# Nanobody mutations at the POP5 interface

A lysine projects from a helix of Hanseniaspora POP5, a protein subunit of ribonucleases P and MRP, offering a binder both a charged tip and a hydrocarbon stem. The trials below mutate a 113-residue nanobody modeled against this residue and its surroundings. All structures and binding effects are computed estimates that await experimental confirmation.

Target sequence: MVRLKNRYILFEILYPPTGETLSENIILQHRHQKNNEKLNITSKMIVYELKKMIRIYLGDQGLAKANIMLQMKYFNSTTSMGILKCSFDFYKIVILGLSMIQQLSTGGDNGSFIKGMFINVLKLSATIKKVEEFGIERNKKLIKRINFAQRKNNNLNIDFESVDKSIIIQIF

Starting nanobody: EVQLVESGGGVVQPGGSLRLSCVASRIISRERFLAWYRQTPGNQRDWLATILDDDEPIYADSVKGRFTVSRDNAKNTVYLQMNSLRPEDTALYYCRDLLRHYWGQGTLVTVSS

In silico complex, binder last:
């Protein structure tokens, strides 16, 4: 029996910076909606686009390889952070596919897209514990940066500390 | 900390060639996953090519056959050789570290007669 090895990819979605200042843009890039607007990004949308990009550029064989052990272990639409499980042998194909993603289909009744976003890979590890620990520590630092930027820009009414509790306390 | 610096942009006539460089301030990592992107005014950044370690680069259909990625590990540099340039290749070109999320500041390529 061949020993099957895993890799875990911690990633985030960054959204188009549409603000006028650097402090405004750091907030906008890490949040995809205000309270009364919802984009409803799901793990299925991300996996669908990932597989689509791999198939387009690496064919059915590349997709078959990437699919081995491919599973979204975690995704939080509020923080736009997720953890993908994939095989050790083919994790590079998954990273390649993630790099190609420039839009997500929202699905819906009119086939809308979220455009201009991209996937930011934060950590690669053999164990899910290491990527979770990394994500928690990074999110703590990110909240501090966002809170500082928010004090400099009163136009943004976002409470990132309440939004990020699930990461800090590991609610999935 | 790692900084990426793109260079080599400029003005060139259609059909011409340019070679862009992406230099890291230090060795980025053993797993050297870099990609090139470009952005035209009013549009999102478009993926062009990705090089993973010593594997053959993968190219977007729009540039396949015209653009070539190469690497000089001694100089910690990745190159984008652009041939048979067209006016639609006019854009700000970026390199990106796929595992550490570093972008360069971009280098401008203008293709005009």
């Amino acid at each position: 029996m061949v020993r099957l090895k895993n890799r875990y990819i911690l990633f985030e979605i960054l959204y188009p910076p549409t603000g006028e200042t650097l402090s405004e843009n750091i907030i906008l890039q890490h949040r995809h909606q205000k309270n009364n607007e919802k984009l409803n990004i799901t793990s299925k949308m991300i996996v669908y686009e990932l597989k689509k990009m791999i198939r387009i550029y690496l064919g059915d064989q590349g997709l078959a390889k990437a699919n081995i052990m491919l599973q979204m272990k975690y995704f939080n639409s509020t923080t736009s952070m997720g953890i993908l499980k994939c095989s050790f042998d083919f994790y590079k194909i998954v990273i390649l596919g993630l790099s190609m993603i420039q839009q997500l289909s929202t699905g819906g009744d009119n086939g809308s897209f979220i455009k201009g976003m991209f996937i930011n890979v934060l950590k690669l590890s053999a164990t899910i514990k290491k990527v979770e620990e990394f994500g928690i520590e990074r999110n703590k630092k990110l909240i501090k940066r966002i809170n500082f930027a928010q004090r400099k820009n009163n136009n943004l009414n976002i409470d990132f500390e309440s939004v990020d509790k699930s990461i800090i306390i590991q609610i999935f | 900390e790692v900084q990426l610096v793109e260079s080599g942009g400029g003005v060139v006539q259609p059909g011409g060639s340019l070679r862009l460089s992406c230099v890291a301030s230090r060795i980025i990592s053993r797993e050297r996953f870099l990609a090139w992107y470009r952005q035209t005014p009013g549009n999102q950044r478009d993926w062009l090519a990705t090089i993973l370690d010593d594997d053959e680069p993968i190219y977007a259909d729009s540039v396949k056959g015209r653009f070539t990625v190469s690497r000089d590990n001694a100089k910690n540099t990745v190159y984008l050789q652009m041939n048979s340039l067209r006016p639609e290749d006019t854009a700000l070109y970026y390199c990106r570290d796929l595992l550490r999320h570093y972008w360069g500041q971009g280098t401008l390529v203008t293709v005009s007669s």

Numbering is sequential along each chain, not by an antibody scheme, and mutated residues always belong to the binder. The starting design is the current lead until a variant replaces it.

## The Lys92 helix and the nearby strand

Trial 1 combines Phe33Met in CDR1 with Arg96Trp in CDR3. Phe33 rests against target Tyr91, Lys92 and Ile95, while Arg96 hydrogen-bonds to the backbone of target Ile119. The modeled complex suggests that the pair tightens binding, and the variant becomes the current lead. In a shifted pose, Met33 meets target Lys92 and Leu96, and Trp96 lies against target Asn120. Binder Glu31 gains a salt bridge to target Lys92, binder Leu52 leaves that lysine, and binder Arg45 reaches target Phe118. A flexible methionine and a broad indole may fit this surface better, though neither can be credited alone.

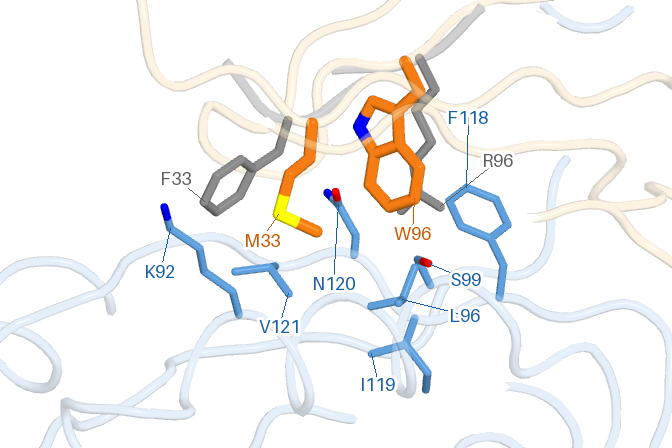
Arg96Trp and Phe33Met near target Lys92, Leu96 and Asn120, with old side chains in gray, new ones in orange and target residues in blue. Only one of the repeated predictions is pictured each time, with dashes for its possible hydrogen bonds; the discussion ignores those that don't recur across predictions.

Trial 2 introduces Tyr59Asn in CDR2 and Leu99Lys in CDR3, where the old residues only graze target Tyr57 and Ile95, respectively. Predicted affinity stands far below that of the current lead. No reliable pose emerges, but a new positive charge may be unwelcome near target Ile95 and Lys92.

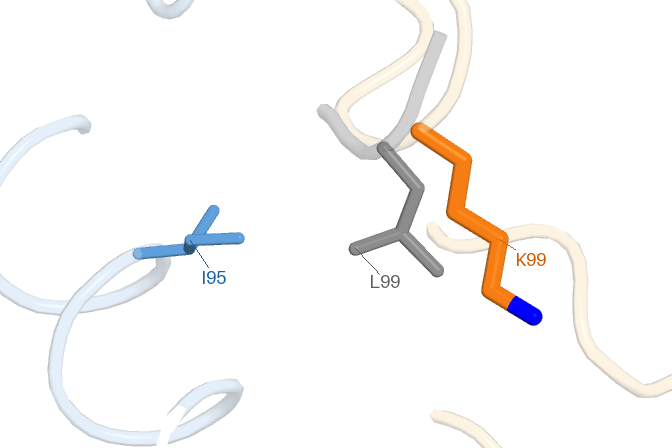
Leu99Lys beside target Ile95, with the variant laid onto the earlier design's pose.

Trial 3 makes Asp53Val in CDR2 and Trp96Phe. Asp53 forms a salt bridge with target Lys92, and Trp96 contacts target Asn120. The variant is expected to bind far less avidly than the current lead. It cannot be placed with confidence, so the lost charge and the smaller ring both remain possible causes.

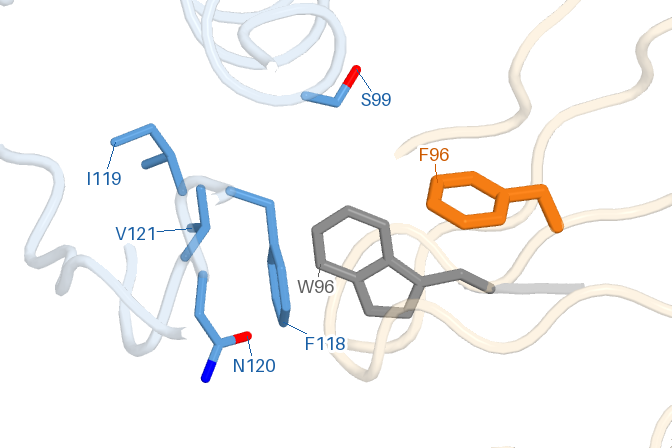
Trp96Phe near target Ser99, Phe118 and Asn120.

Trial 4 combines Met33Leu, Thr50Val in CDR2 and Leu98Val in CDR3. Met33 contacts target Lys92 and Leu96, Thr50 meets that same leucine, and Leu98 sits against target Ser99. The prediction classes this mutant as affinity-reducing. Leu33 trades target Lys92 for Ile95, Val50 keeps target Leu96, and Val98 moves to target Ile95. Contacts also form elsewhere, so the loss may reflect how these branched side chains fit more than what they touch.

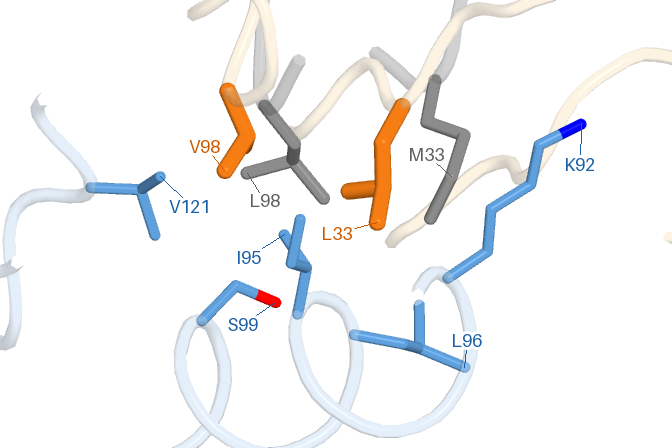
Met33Leu and Leu98Val along target Lys92, Ile95, Leu96 and Ser99.

Trial 5 makes Glu31Thr in CDR1 and Asp53Gly, replacing two acids that form salt bridges with target Lys92. The modeled complex suggests that binding is essentially unchanged, and the current lead stays. Thr31 only brushes the lysine and Gly53 has no stable contact, while binder Met33 gains target Ile95 and binder Thr50 hydrogen-bonds to target Ser99. These gains may compensate, or the bridges may be worth little, as is common for ion pairs exposed to water.

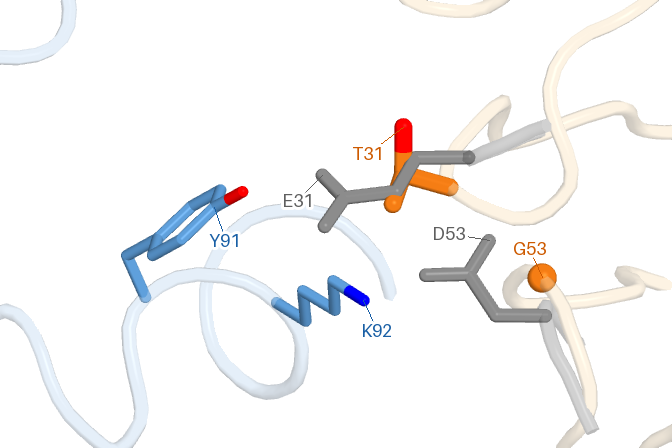
Glu31Thr and Asp53Gly beside target Tyr91 and Lys92.

Trial 6 pairs Thr50Asn with Leu98Tyr, at positions that contact target Leu96 and Ser99, respectively. Computed affinity falls far below that of the current lead. There is no dependable pose to inspect, although an amide may suit the target leucine poorly and tyrosine may be too bulky beside the helix.

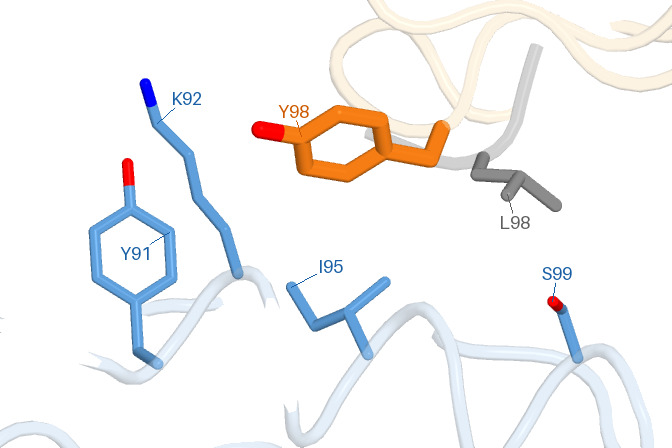
Leu98Tyr near target Tyr91, Lys92, Ile95 and Ser99.

## Around target Tyr57 and Val121

Trial 7 makes Ile58Val in CDR2 and His101Asn in CDR3. Ile58 leans on target Tyr57, and His101 on target Val121 and Leu122. The variant is predicted to bind more avidly than the current lead and replaces it. Val58 keeps the tyrosine contact, while Asn101 hydrogen-bonds to the backbone of target Val121. Binder Met33 gains target Ile95, and binder Trp96 loses target Asn120. A small amide plausibly suits the strand's backbone, but its effect is not separated from that of Val58.

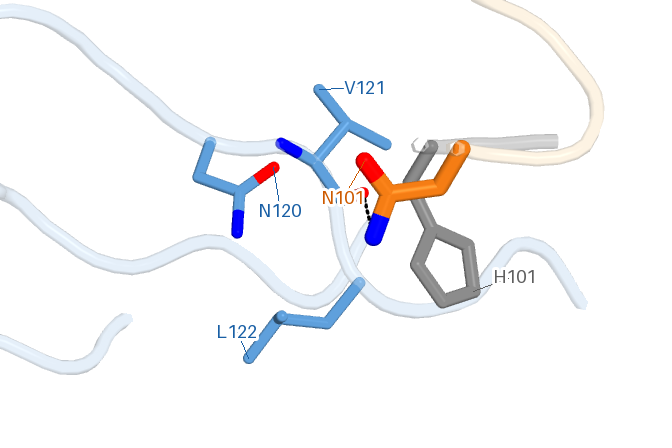
His101Asn beside target Asn120, Val121 and Leu122.

Trial 8 combines Glu31Asp, Arg32Tyr and Tyr59Ile. In the current lead, Glu31 only skims target Tyr91 and Lys92, its CDR1 neighbor Arg32 has no stable contact, and Tyr59 grazes target Tyr57. The mutant is computed to be affinity-enhancing, and all three mutations are carried forward. Asp31 forms a salt bridge with target Lys92, whereas Tyr32 and Ile59 engage no more than their predecessors. In the binder framework, Gln39 and Asp61 gain hydrogen bonds to target Pro17 and Tyr57, respectively, and Arg45 meets target Pro16. Since the salt bridges seem dispensable in trial 5, better seating of the framework may account for some of the gain.

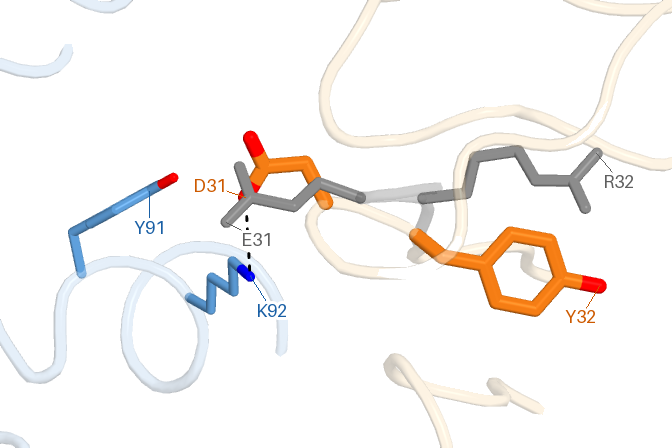
Glu31Asp and Arg32Tyr with target Tyr91 and Lys92.

Trial 9 introduces Ile59Trp and Leu98Val. Ile59 lightly touches target Tyr57, and Leu98 rests on target Ser99. The modeled complex suggests that the pair greatly loosens binding. Both new residues keep those contacts, but the three framework contacts gained in trial 8 disappear. The large indole or the shorter valine may alter how the nanobody sits.

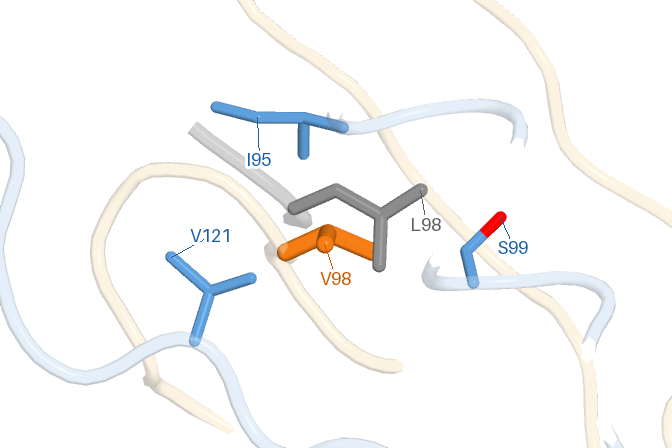
Leu98Val near target Ile95, Ser99 and Val121.

## The CDR loops and the framework edge

Trial 10 makes Leu52Gln in CDR2 and Leu99Asp, replacing two leucines that lie against target Lys92. Predicted affinity stands far below that of the current lead. Gln52 retains the lysine, but Asp99 forms no salt bridge and only grazes target Ile95, and binder Asn101 loses its bond to target Val121. Nonpolar contact with the lysine's stem may matter more here than attraction to its charge.

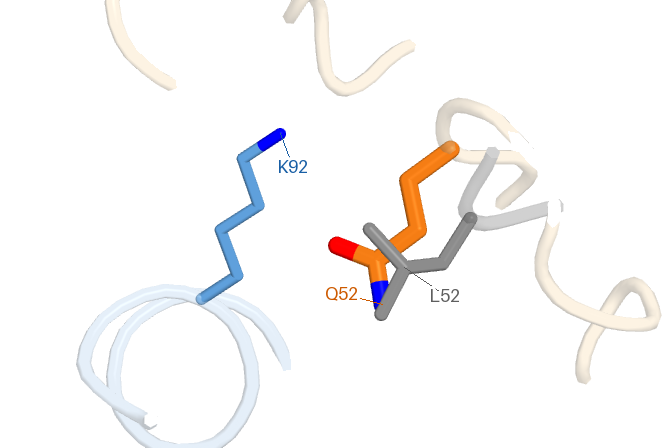
Leu52Gln beside target Lys92.

Trial 11 pairs Met33Val with Leu52Arg. Met33 spans target Lys92, Ile95 and Leu96, and Leu52 contacts the same lysine. The variant is expected to bind less avidly than the current lead. Val33 no longer reaches target Leu96, although Arg52 touches both it and the lysine, and hydrogen bonds to target Pro17 and Val121 are lost. Shorter reach and adjacent positive charges are both plausible costs.

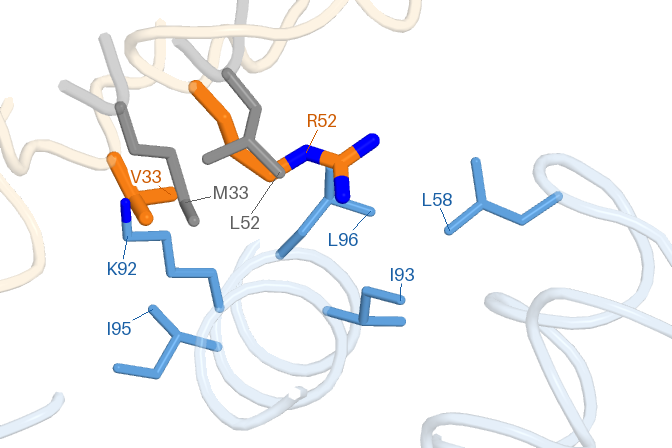
Met33Val and Leu52Arg among target Leu58, Lys92, Ile95 and Leu96.

Trial 12 makes Arg30Asp in CDR1 and the reversion Ile59Tyr. The old residues make only glancing contact with target Lys92 and Tyr57, respectively. The prediction classes this mutant as affinity-reducing. Asp30 has no stable contact and Tyr59 remains peripheral, while binder Gln39 and Asp61 lose target Pro17 and Tyr57. As in trial 9, an aromatic residue at position 59 may unsettle the framework, though its own contacts do not show how.

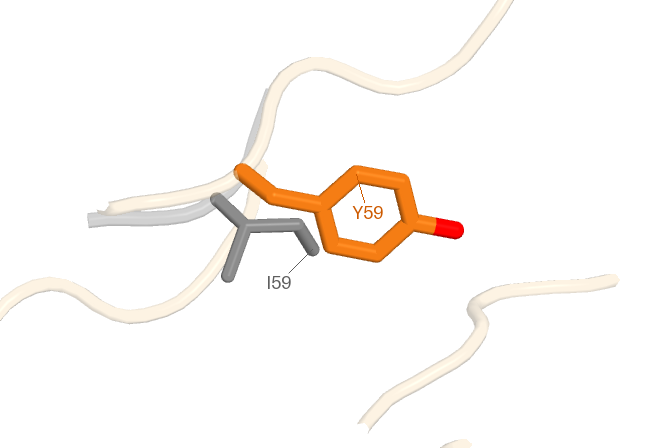
Ile59Tyr, with no target residue close enough to be drawn.

Trial 13 combines Met33Leu with Glu56Arg in CDR2. Met33 covers target Lys92, Ile95 and Leu96, whereas Glu56 has no lasting contact. The modeled complex suggests much looser binding. Leu33 keeps only the lysine, and Arg56 brushes target Leu58. Despite gains elsewhere, the framework releases target Pro16, Pro17 and Thr18. Together with trial 4, this hints that leucine follows the helix less well than unbranched methionine.

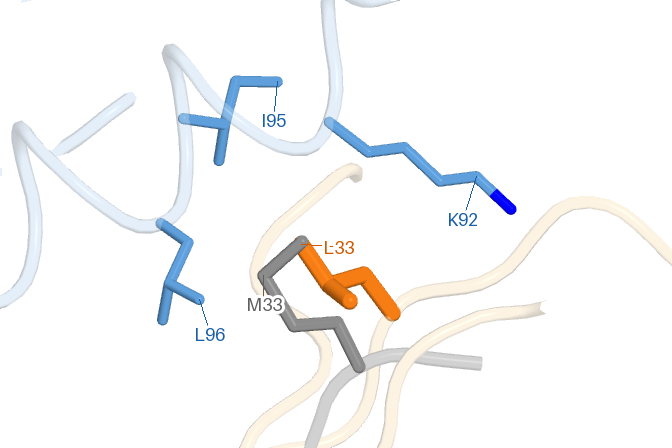
Met33Leu with target Lys92, Ile95 and Leu96.

Trial 14 introduces Arg30Asn, Thr50Asp and Leu99Asn. Arg30 skims target Lys92, Leu99 lies against it, and Thr50 contacts target Leu96. Computed affinity is far below that of the current lead. No trustworthy pose results, but burying a carboxylate against the target leucine would probably be costly, as might losing the nonpolar side chain at binder position 99.

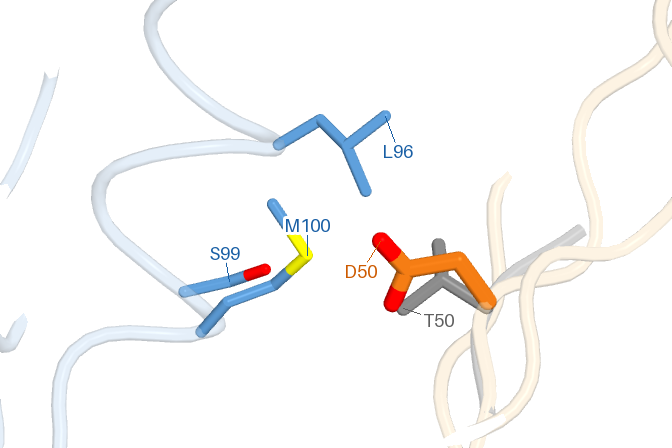
Thr50Asp near target Leu96, Ser99 and Met100, with the variant laid onto the earlier design's pose.

Trial 15 makes Met33Gln, Leu52Ile and Asp53Glu. All three old residues engage target Lys92, Asp53 through a salt bridge, and Met33 also reaches target Ile95 and Leu96. The variant is predicted to bind far less avidly than the current lead. Ile52 and Glu53 preserve their contacts, but Gln33 retains only target Ile95, and hydrogen bonds to target Pro17 and Val121 disappear. Glutamine resembles methionine in length, so its polarity may be the difficulty.

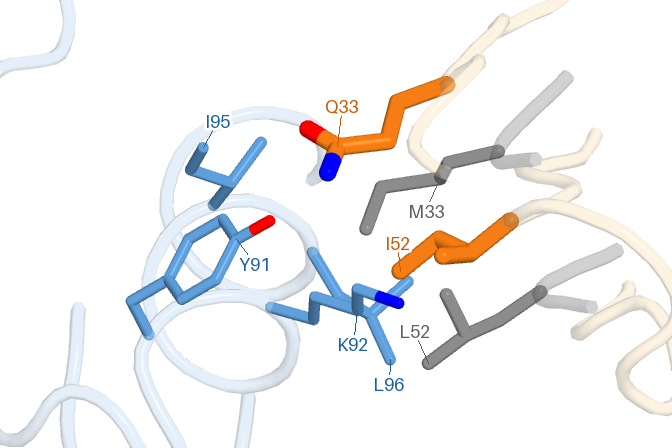
Met33Gln and Leu52Ile near target Tyr91, Lys92, Ile95 and Leu96.

## CDR2 against target Leu96 and Tyr57

Trial 16 pairs Arg30Gln with Thr50Ile. Arg30 lies at the fringe of target Lys92, and Thr50 rests on target Leu96. The mutant is computed to be strongly affinity-reducing. Gln30 has no stable contact and Ile50 keeps the leucine, but the framework loses interactions with target Pro16, Tyr57 and Gln102. Although isoleucine matches the nonpolar surface, it may not fit the space that threonine occupies.

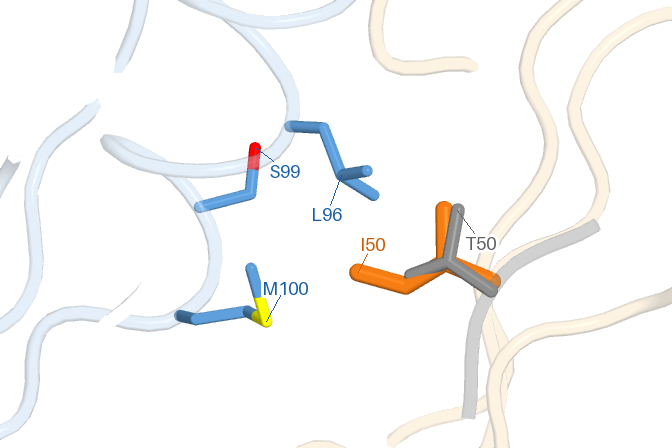
Thr50Ile beside target Leu96, Ser99 and Met100.

Trial 17 combines the reversion Val58Ile with Leu99Val. Val58 contacts target Tyr57, and Leu99 contacts target Lys92. The modeled complex suggests that the pair greatly loosens binding. Ile58 adds target Leu58, but Val99 has no stable contact, and the framework loses target Pro16 and Pro17. Valine may be too short at position 99, or the extra bulk at position 58 may displace the framework.

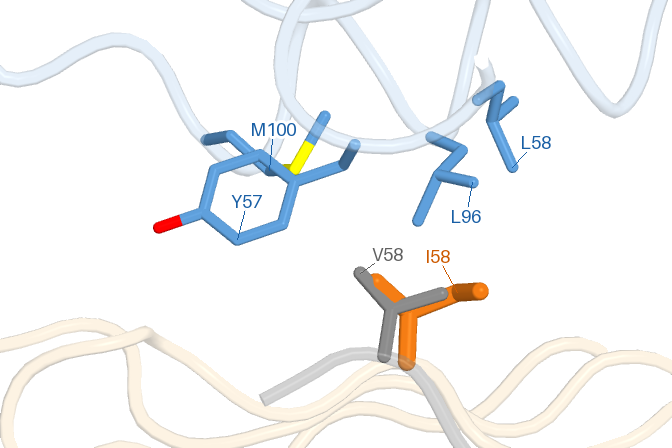
Val58Ile among target Tyr57, Leu58, Leu96 and Met100.

## The interface as a whole

The best design is the variant from trial 8, which is confidently modeled and predicted to bind far better than the starting nanobody. It carries Glu31Asp, Arg32Tyr, Phe33Met, Ile58Val, Tyr59Ile, Arg96Trp and His101Asn.

Final sequence: EVQLVESGGGVVQPGGSLRLSCVASRIISRDYMLAWYRQTPGNQRDWLATILDDDEPVIADSVKGRFTVSRDNAKNTVYLQMNSLRPEDTALYYCWDLLRNYWGQGTLVTVSS

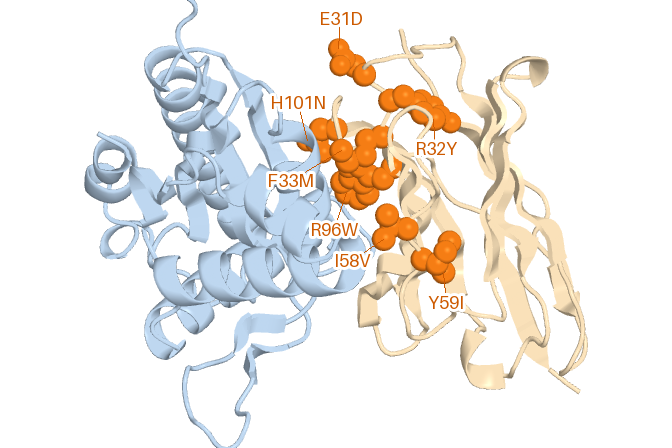
The final complex, with the target in pale blue, the binder in pale orange and side chains that differ from the start as orange spheres.

Because every trial changes several residues, preferences at single positions are inferences. Along the target helix from Lys92 to Ser99, the predictions favor closely fitted, mostly nonpolar binder side chains: flexible methionine at 33, small threonine at 50 and leucines at 52, 98 and 99. Binder acids at 31 and 53 complement target Lys92 but appear replaceable. Beside the target strand, the favored binder residues are tryptophan at 96, against target Phe118, and asparagine at 101, bonded to the backbone of target Val121. Near target Tyr57, they are valine at 58 and isoleucine at 59, alongside framework Trp47 and Asp61.

The predictions disfavor polar or charged replacements for binder Met33, Leu52 and Leu99, branched side chains at 33, shorter or bulkier ones at 98, and every tested substitute for Thr50. They also favor keeping the framework seated from target Pro16 to Thr18, since losses there often accompany weaker predicted binding even when the mutated residues keep their own contacts.